The target was a zinc finger CHCC-type domain-containing protein from Alphaproteobacteria.

Target sequence: MAEIQIPHYQNTDGYTVIEIPVKKFKCIGANPPHDHPHIYLDMGKNDSIVCPYCSTLYKYNSQLEKDQTIPPNCLVGN

Starting antibody Fv, numbered sequentially along each chain: VH: QVQLEQSGAEVKKPGSSVKVSCKASGPDALYSYISWVRQAPGQGLEWMGRILLAIGKANYAQKFQGRVTFTADKSTATSYMELRSLKSEDTAVYYCARSGYGIKPYSMAVWGLGTTVTVSS VL: DIVMTQSPLSLPVIPGEPASISCRSSQSLQVSSDVSLLDWYLQKPGQSPQLLIYLASNRASGVPDRFSGSGSGTDFTLTISRVEAEDVGVYYCLQDLYIDGYTFGGGTKLEIK

In silico complex, binder last:
Amino acid sequence: MAEIQIPHYQNTDGYTVIEIPVKKFKCIGANPPHDHPHIYLDMGKNDSIVCPYCSTLYKYNSQLEKDQTIPPNCLVGN
Amino acid sequence: QVQLEQSGAEVKKPGSSVKVSCKASGPDALYSYISWVRQAPGQGLEWMGRILLAIGKANYAQKFQGRVTFTADKSTATSYMELRSLKSEDTAVYYCARSGYGIKPYSMAVWGLGTTVTVSS
Amino acid sequence: DIVMTQSPLSLPVIPGEPASISCRSSQSLQVSSDVSLLDWYLQKPGQSPQLLIYLASNRASGVPDRFSGSGSGTDFTLTISRVEAEDVGVYYCLQDLYIDGYTFGGGTKLEIK
């Protein structure tokens, strides 16, 4: 079975930067009905990436617990 | 408007430790990255690391890993920087600097006045 | 560690004339086609540093429009279109590509001739 969950992040509040504990994820933009196409993003060897739809800058922070984001509560559906 | 208040000057002997405080005030104080930046006499700026006040998690510059500890007291919005095993080259002004997270960028928009730490025998 | 190299080290200027300060990084600071993670700070004599420019080209709140930032990738420039006496001090670039590895440039001292 595919047991790897791809976390989804949202930026409804319009934050410039969101720190996340993973390098492979999906960005949905703002919550519906203002979401953009859900896009898979992979930081690769880098520690950051900018979403091409909403311009959110995501930065990798290995010190975060798997459900944490900075600012808090940007993880969709836990 | 957020302001940063730092503790007073310190004179220390080699081998000891120093603990400098940085209190953030204002309505968004807990939503702060507090960076610590030092400047030796006549020298440039050197970033030491940062702490996120709201969750108390820190990231350290590699040069200081193992020698410095950042802590936070969320009830007072205060960060502490403790530098151990002091040497004469640790004589510097130690600044705290705040960046908000969220809408504002990581940039250090608010700075404390600095705390002079002198290490001499 | 990312090494930030500034030039010149010292820049004497006449008030009213333009000035340019260069900053070069040892690796690209570009995270997208439009975004490079570089700041500029000014430390006036006897003062704490202050933010001038963020994300290579955005002026911080309250910074006069005679200050502008340009460049991307590894090469960045701070330009002052008309230098004023209050602009004296040491200018630093800063990269923040990694959350545990911010580095400053060595500084450029701007002085009145």

Every structure and binding effect described here was predicted by computation, and none was measured.

## Candidate 1

Introducing heavy-chain Y101->F and light-chain Y98->F was predicted to lower affinity sharply. Y101, in CDR-H3, had lain against target I70 and P71, and Y98, in CDR-L3, against target D47. The variant could not be placed reliably on the target. Each edit removed only a hydroxyl that had made no hydrogen bond to the target, so the contacts left the loss unexplained.

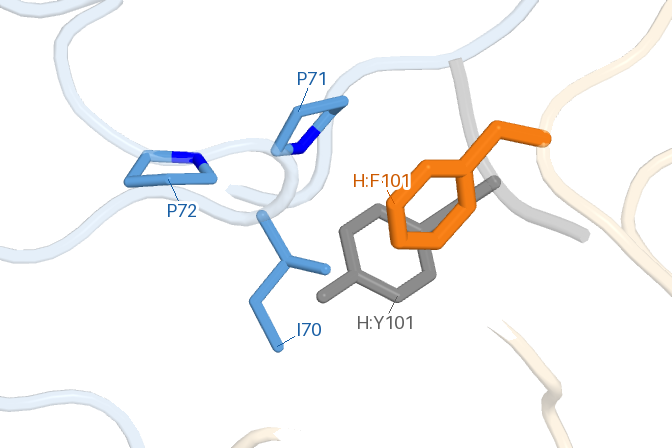
Heavy-chain Y101->F near target I70, P71 and P72, with the old side chain gray, the new one orange and target residues blue. In every panel, a dashed line is a polar contact in that particular model; some don't hold up in repeat predictions, and the text doesn't count them.

## Candidate 2

According to the structural model, heavy-chain Y33->V and I103->T with light-chain S32->I greatly decreased binding, and no dependable complex emerged. In CDR-H1, Y33 had hydrogen-bonded to target E19 and rested against E19 and I70. The I103 backbone had bonded to target T16, and S32 had touched target V50. Valine lacks tyrosine's reach and hydroxyl, a possible cause that the accompanying edits obscured.

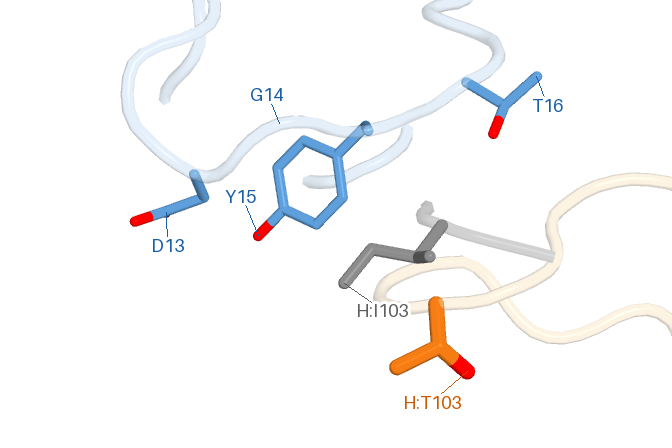
Heavy-chain I103->T near target D13, G14, Y15 and T16.

## Candidate 3

After heavy-chain Y101->I and G102->S with light-chain Y98->R, the predicted interface was much less stable, and its geometry was uncertain. The rings that had met target I70, P71 and D47 were gone. G102 had shared a backbone hydrogen bond with target T16, and adding a side chain may have restricted its loop.

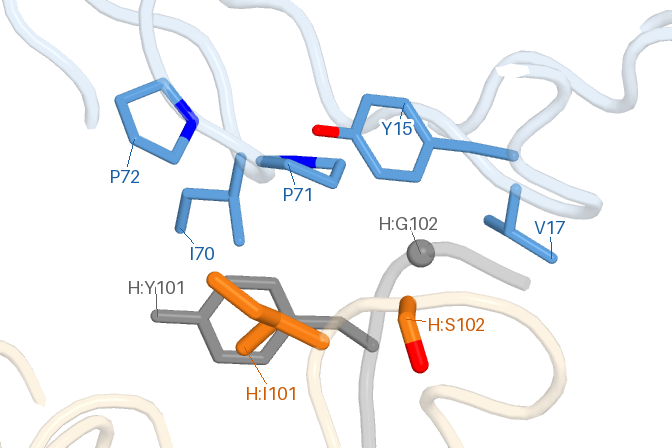
Heavy-chain Y101->I and G102->S near target Y15, V17, I70, P71 and P72.

## Candidate 4

With heavy-chain I55->L and light-chain I99->V, the binder was predicted to be tighter than the starting design. In CDR-H2, I55 had only grazed target L64, Q68 and I70, whereas leucine settled against I70. The smaller V99 kept the contacts with target K59 and N61 and added E19, while light-chain L37 gained target L57.

Better nonpolar fit may have outweighed the losses: heavy-chain Y106 no longer bonded to or touched target E19, and heavy-chain K57 stopped packing against target Q63. Both edits were carried forward.

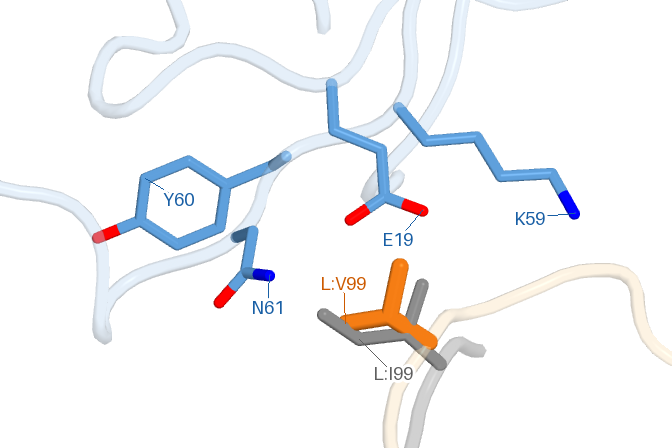
Light-chain I99->V near target E19, K59, Y60 and N61.

## Candidate 5

In silico, heavy-chain D28->N, P105->I and Y106->N lowered affinity relative to the best design so far. Y106 had covered target V17 and hydrogen-bonded to its backbone, while the shorter asparagine only brushed T16 and V17. Positions 28 and 105 had no lasting target contact before or after. The visible change was at 106, but that did not establish it as the cause.

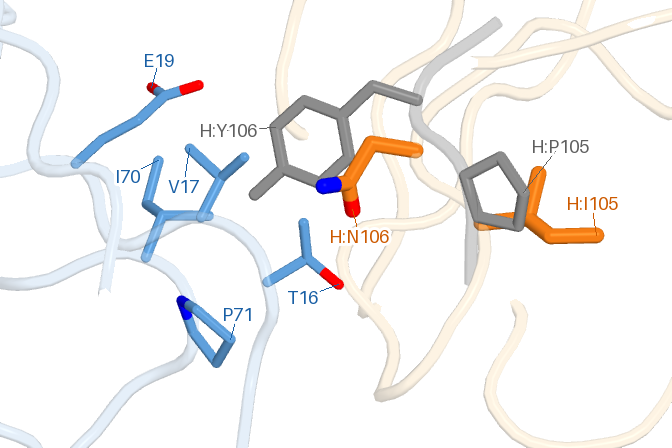
Heavy-chain Y106->N and P105->I near target T16, V17, E19, I70 and P71.

## Candidate 6

Introducing heavy-chain Y31->E and A109->D with light-chain L97->F raised the predicted affinity. Neither heavy-chain position engaged the target in either form, and F97 skimmed target S48 and K59 just as leucine had. The contacts did not account for the gain. All three edits entered the best design so far.

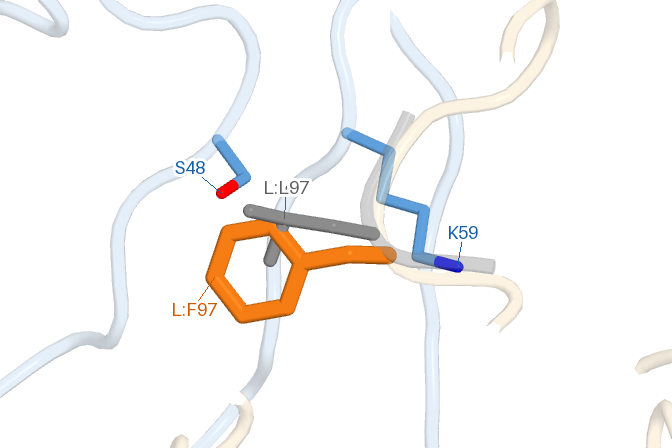
Light-chain L97->F near target S48 and K59.

## Candidate 7

The structural model showed a large decrease in binding with heavy-chain Y33->W, K57->N and Y106->S, and gave no trustworthy placement. Y33 had bonded to target E19 and leaned on I70, and Y106 had covered target V17. K57 had formed a salt bridge with target E65 and a hydrogen bond to the Q63 backbone. Neutral asparagine cannot form that bridge, and tryptophan lacks the hydroxyl, so several polar anchors were plausibly lost together.

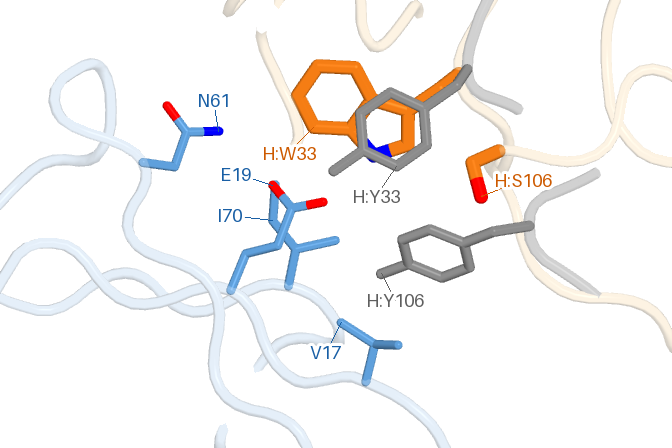
Heavy-chain Y33->W and Y106->S near target V17, E19, N61 and I70, with the variant laid onto the earlier design's pose.

## Candidate 8

The modelled interface was far less stable after heavy-chain Y33->W and Y101->D with light-chain D96->G, and the binder sat differently. W33 met target S55 instead of E19 and I70. D101 left target I70 and P71, a nonpolar surface ill suited to a carboxylate, and just reached L57. The backbone hydrogen bond from position 96 moved from target K59 to T16. These shifts suggested that the original contacts had helped set the binder's orientation.

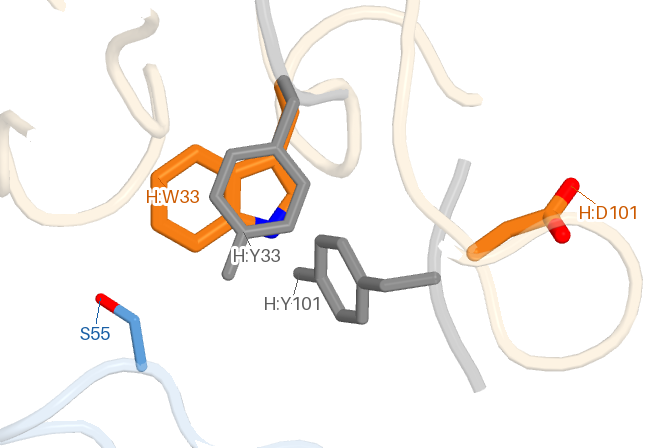
Heavy-chain Y33->W and Y101->D with target S55, showing the old binder laid onto the new pose.

## Candidate 9

With heavy-chain L30->I, P105->I and Y106->N, the binder was computed to be tighter than the best design so far. Positions 30 and 105 stayed clear of the target, N106 kept only a faint touch on target V17, and light-chain Y98 gained contact with target S48.

The same edits at 105 and 106 had appeared in candidate 5, so the ring at 106 was apparently dispensable here. The opposite outcomes could have reflected D28->N, L30->I or the edits inherited from candidate 6. All three new edits were kept.

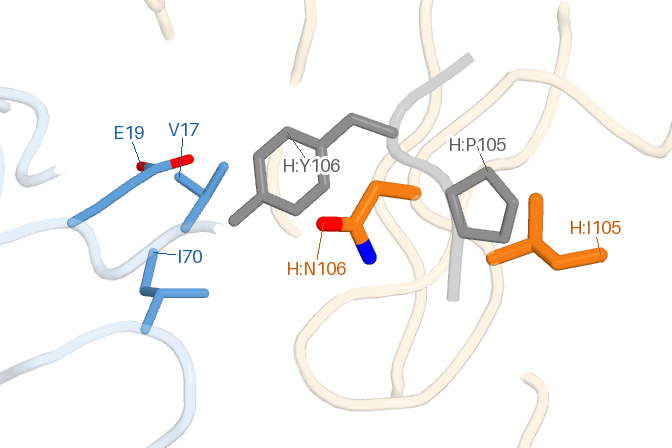
Heavy-chain Y106->N and P105->I near target V17, E19 and I70.

## Candidate 10

In silico, heavy-chain N106->H with light-chain L37->F and F97->K lowered affinity greatly. H106 regained target V17, and F37, in CDR-L1, spread from target L57 to S48 and K59. However, F97 had by then come to rest on L57, and lysine gave that up to graze target N46 and K59.

Light-chain Y98 also lost target S48, light-chain V99 lost E19, and heavy-chain K57 lost its packing with Q63. Extra bulk, or a positive charge near target K59, may have disturbed the fit.

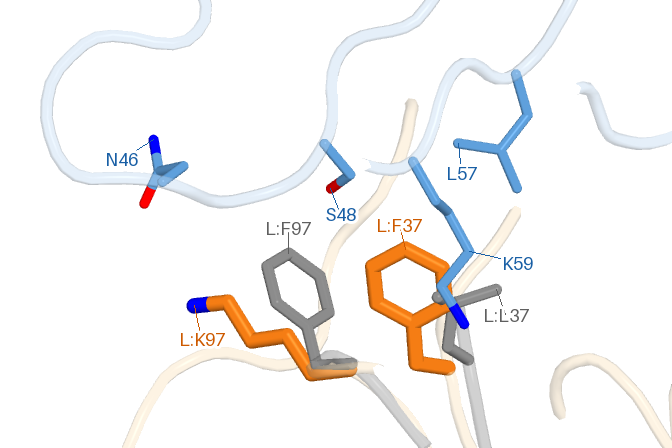
Light-chain L37->F and F97->K near target N46, S48, L57 and K59, with the old binder laid onto the new pose.

## Candidate 11

Introducing heavy-chain D28->N with light-chain S36->N and Y98->K was predicted to lower affinity. Positions 28 and 36 stayed off the target. K98 retained target D47 without forming a salt bridge, and lost S48.

Light-chain D96 gained a salt bridge to target K59, light-chain S32 reached V50, and heavy-chain Y33 leaned on E19. These gains apparently failed to offset the separation of heavy-chain K57 from target Q63 and heavy-chain I103 from target Y15.

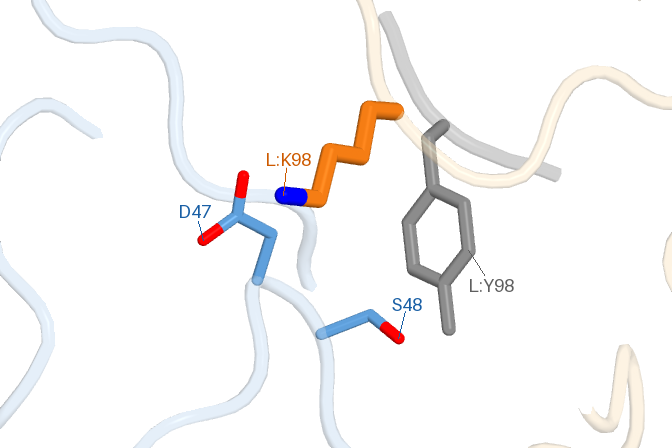
Light-chain Y98->K near target D47 and S48.

## Candidate 12

According to the structural model, heavy-chain D28->N, G100->D and G102->E decreased binding. Positions 28 and 100 made no stable contact. G102 had lightly touched target Y15 and P71, and glutamate grazed only Y15. Light-chain S32 gained target V50, but heavy-chain K57 and I103 again lost target Q63 and Y15, respectively. Replacing flexible glycines with acids may have reshaped CDR-H3.

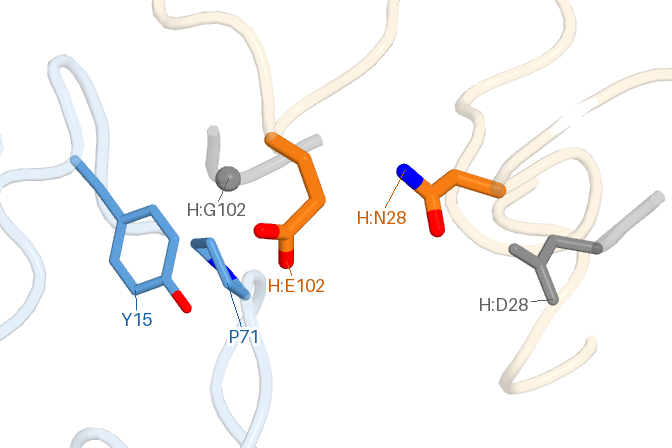
Heavy-chain G102->E and D28->N, with target Y15 and P71.

## Candidate 13

The interface after heavy-chain D28->N and L53->P was predicted to be less stable. Neither position held the target before or after. Heavy-chain Y33 and L55 gained packing with target E19 and I70, respectively, and light-chain D100 moved away from the like-charged target D47, while light-chain Y98 lost S48. These mostly favorable changes did not explain the result, although proline could have strained CDR-H2.

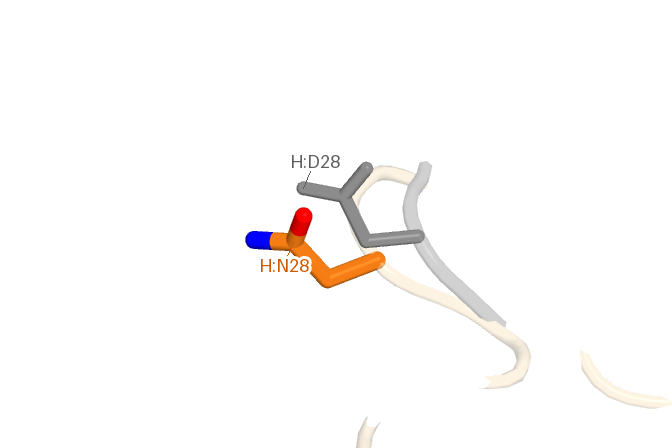
Heavy-chain D28->N, with no target residue close enough to be drawn.

## Candidate 14

With heavy-chain D28->N and light-chain G101->S, the modelled binder was looser than the best design so far. Neither site contacted the target steadily in either form, so any effect was presumably indirect. Every candidate carrying D28->N had fared worse, making it suspect, though it was never tested alone.

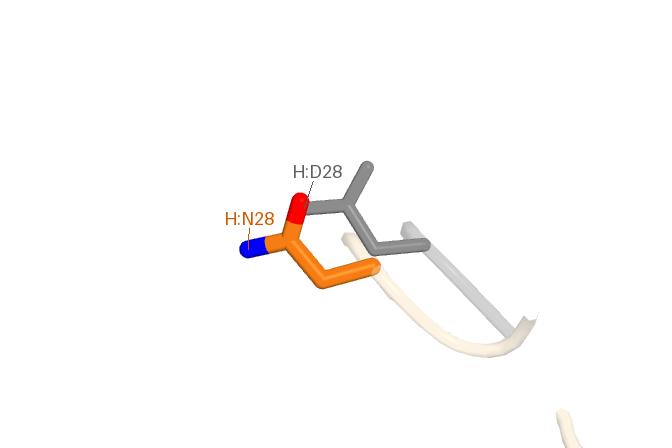
Heavy-chain D28->N, too far from the target for any of its residues to appear.

## Candidate 15

In silico, heavy-chain G102->R and N106->L with light-chain L37->I lowered affinity. L106 rested on target V17, and I37 preserved the contact with target L57. R102 brushed target Y15 and P72 instead of Y15 and P71. Heavy-chain Y33 gained packing with target E19 and heavy-chain Y101 with P72, but heavy-chain I103 lost Y15. That loss had also accompanied G102->E, suggesting that a side chain at 102 disturbed its neighbor.

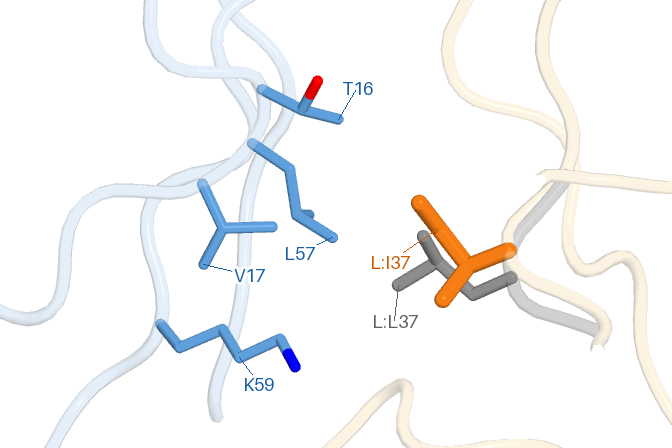
Light-chain L37->I near target T16, V17, L57 and K59.

## The final design

Candidate 9 was the best overall, with much stronger predicted binding than the start and an interface modelled with moderate confidence. It carried heavy-chain L30->I, Y31->E, I55->L, P105->I, Y106->N and A109->D, plus light-chain L97->F and I99->V.

Final sequence: VH: QVQLEQSGAEVKKPGSSVKVSCKASGPDAIESYISWVRQAPGQGLEWMGRILLALGKANYAQKFQGRVTFTADKSTATSYMELRSLKSEDTAVYYCARSGYGIKINSMDVWGLGTTVTVSS VL: DIVMTQSPLSLPVIPGEPASISCRSSQSLQVSSDVSLLDWYLQKPGQSPQLLIYLASNRASGVPDRFSGSGSGTDFTLTISRVEAEDVGVYYCLQDFYVDGYTFGGGTKLEIK

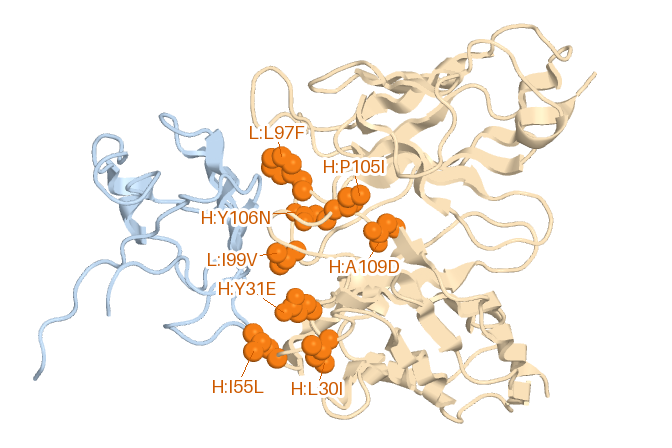
The final complex, with the target pale blue, the binder pale orange and side chains that differ from the start as orange spheres.

## What the target wanted

Because edits always came in groups, preferences at single positions remained inferences. The predictions favored polar partners for the target's acids: heavy-chain Y33 donating a hydrogen bond to E19, heavy-chain R50 forming a salt bridge with it, and heavy-chain K57 pairing with E65 and the Q63 backbone. Heavy-chain N59 added a hydrogen bond to target N61, and the light-chain D96 backbone bonded to target K59.

They also favored nonpolar or aromatic cover, from heavy-chain Y33, L52 and Y101 around target I70, heavy-chain I103 on target Y15, and light-chain V31, L37 and F97 on target L57. A compact light-chain V99 fitted against target E19, K59 and N61, and light-chain Y98 against D47 and S48. Light-chain D100 remained near target D47, a possible repulsion that no edit tested directly.

The predictions argued against replacing heavy-chain Y33, Y101 or G102 or light-chain Y98, and against heavy-chain D28->N or lysine at light-chain 97. Larger side chains at heavy-chain 106 restored contact with target V17, but neither candidate that did so improved predicted binding.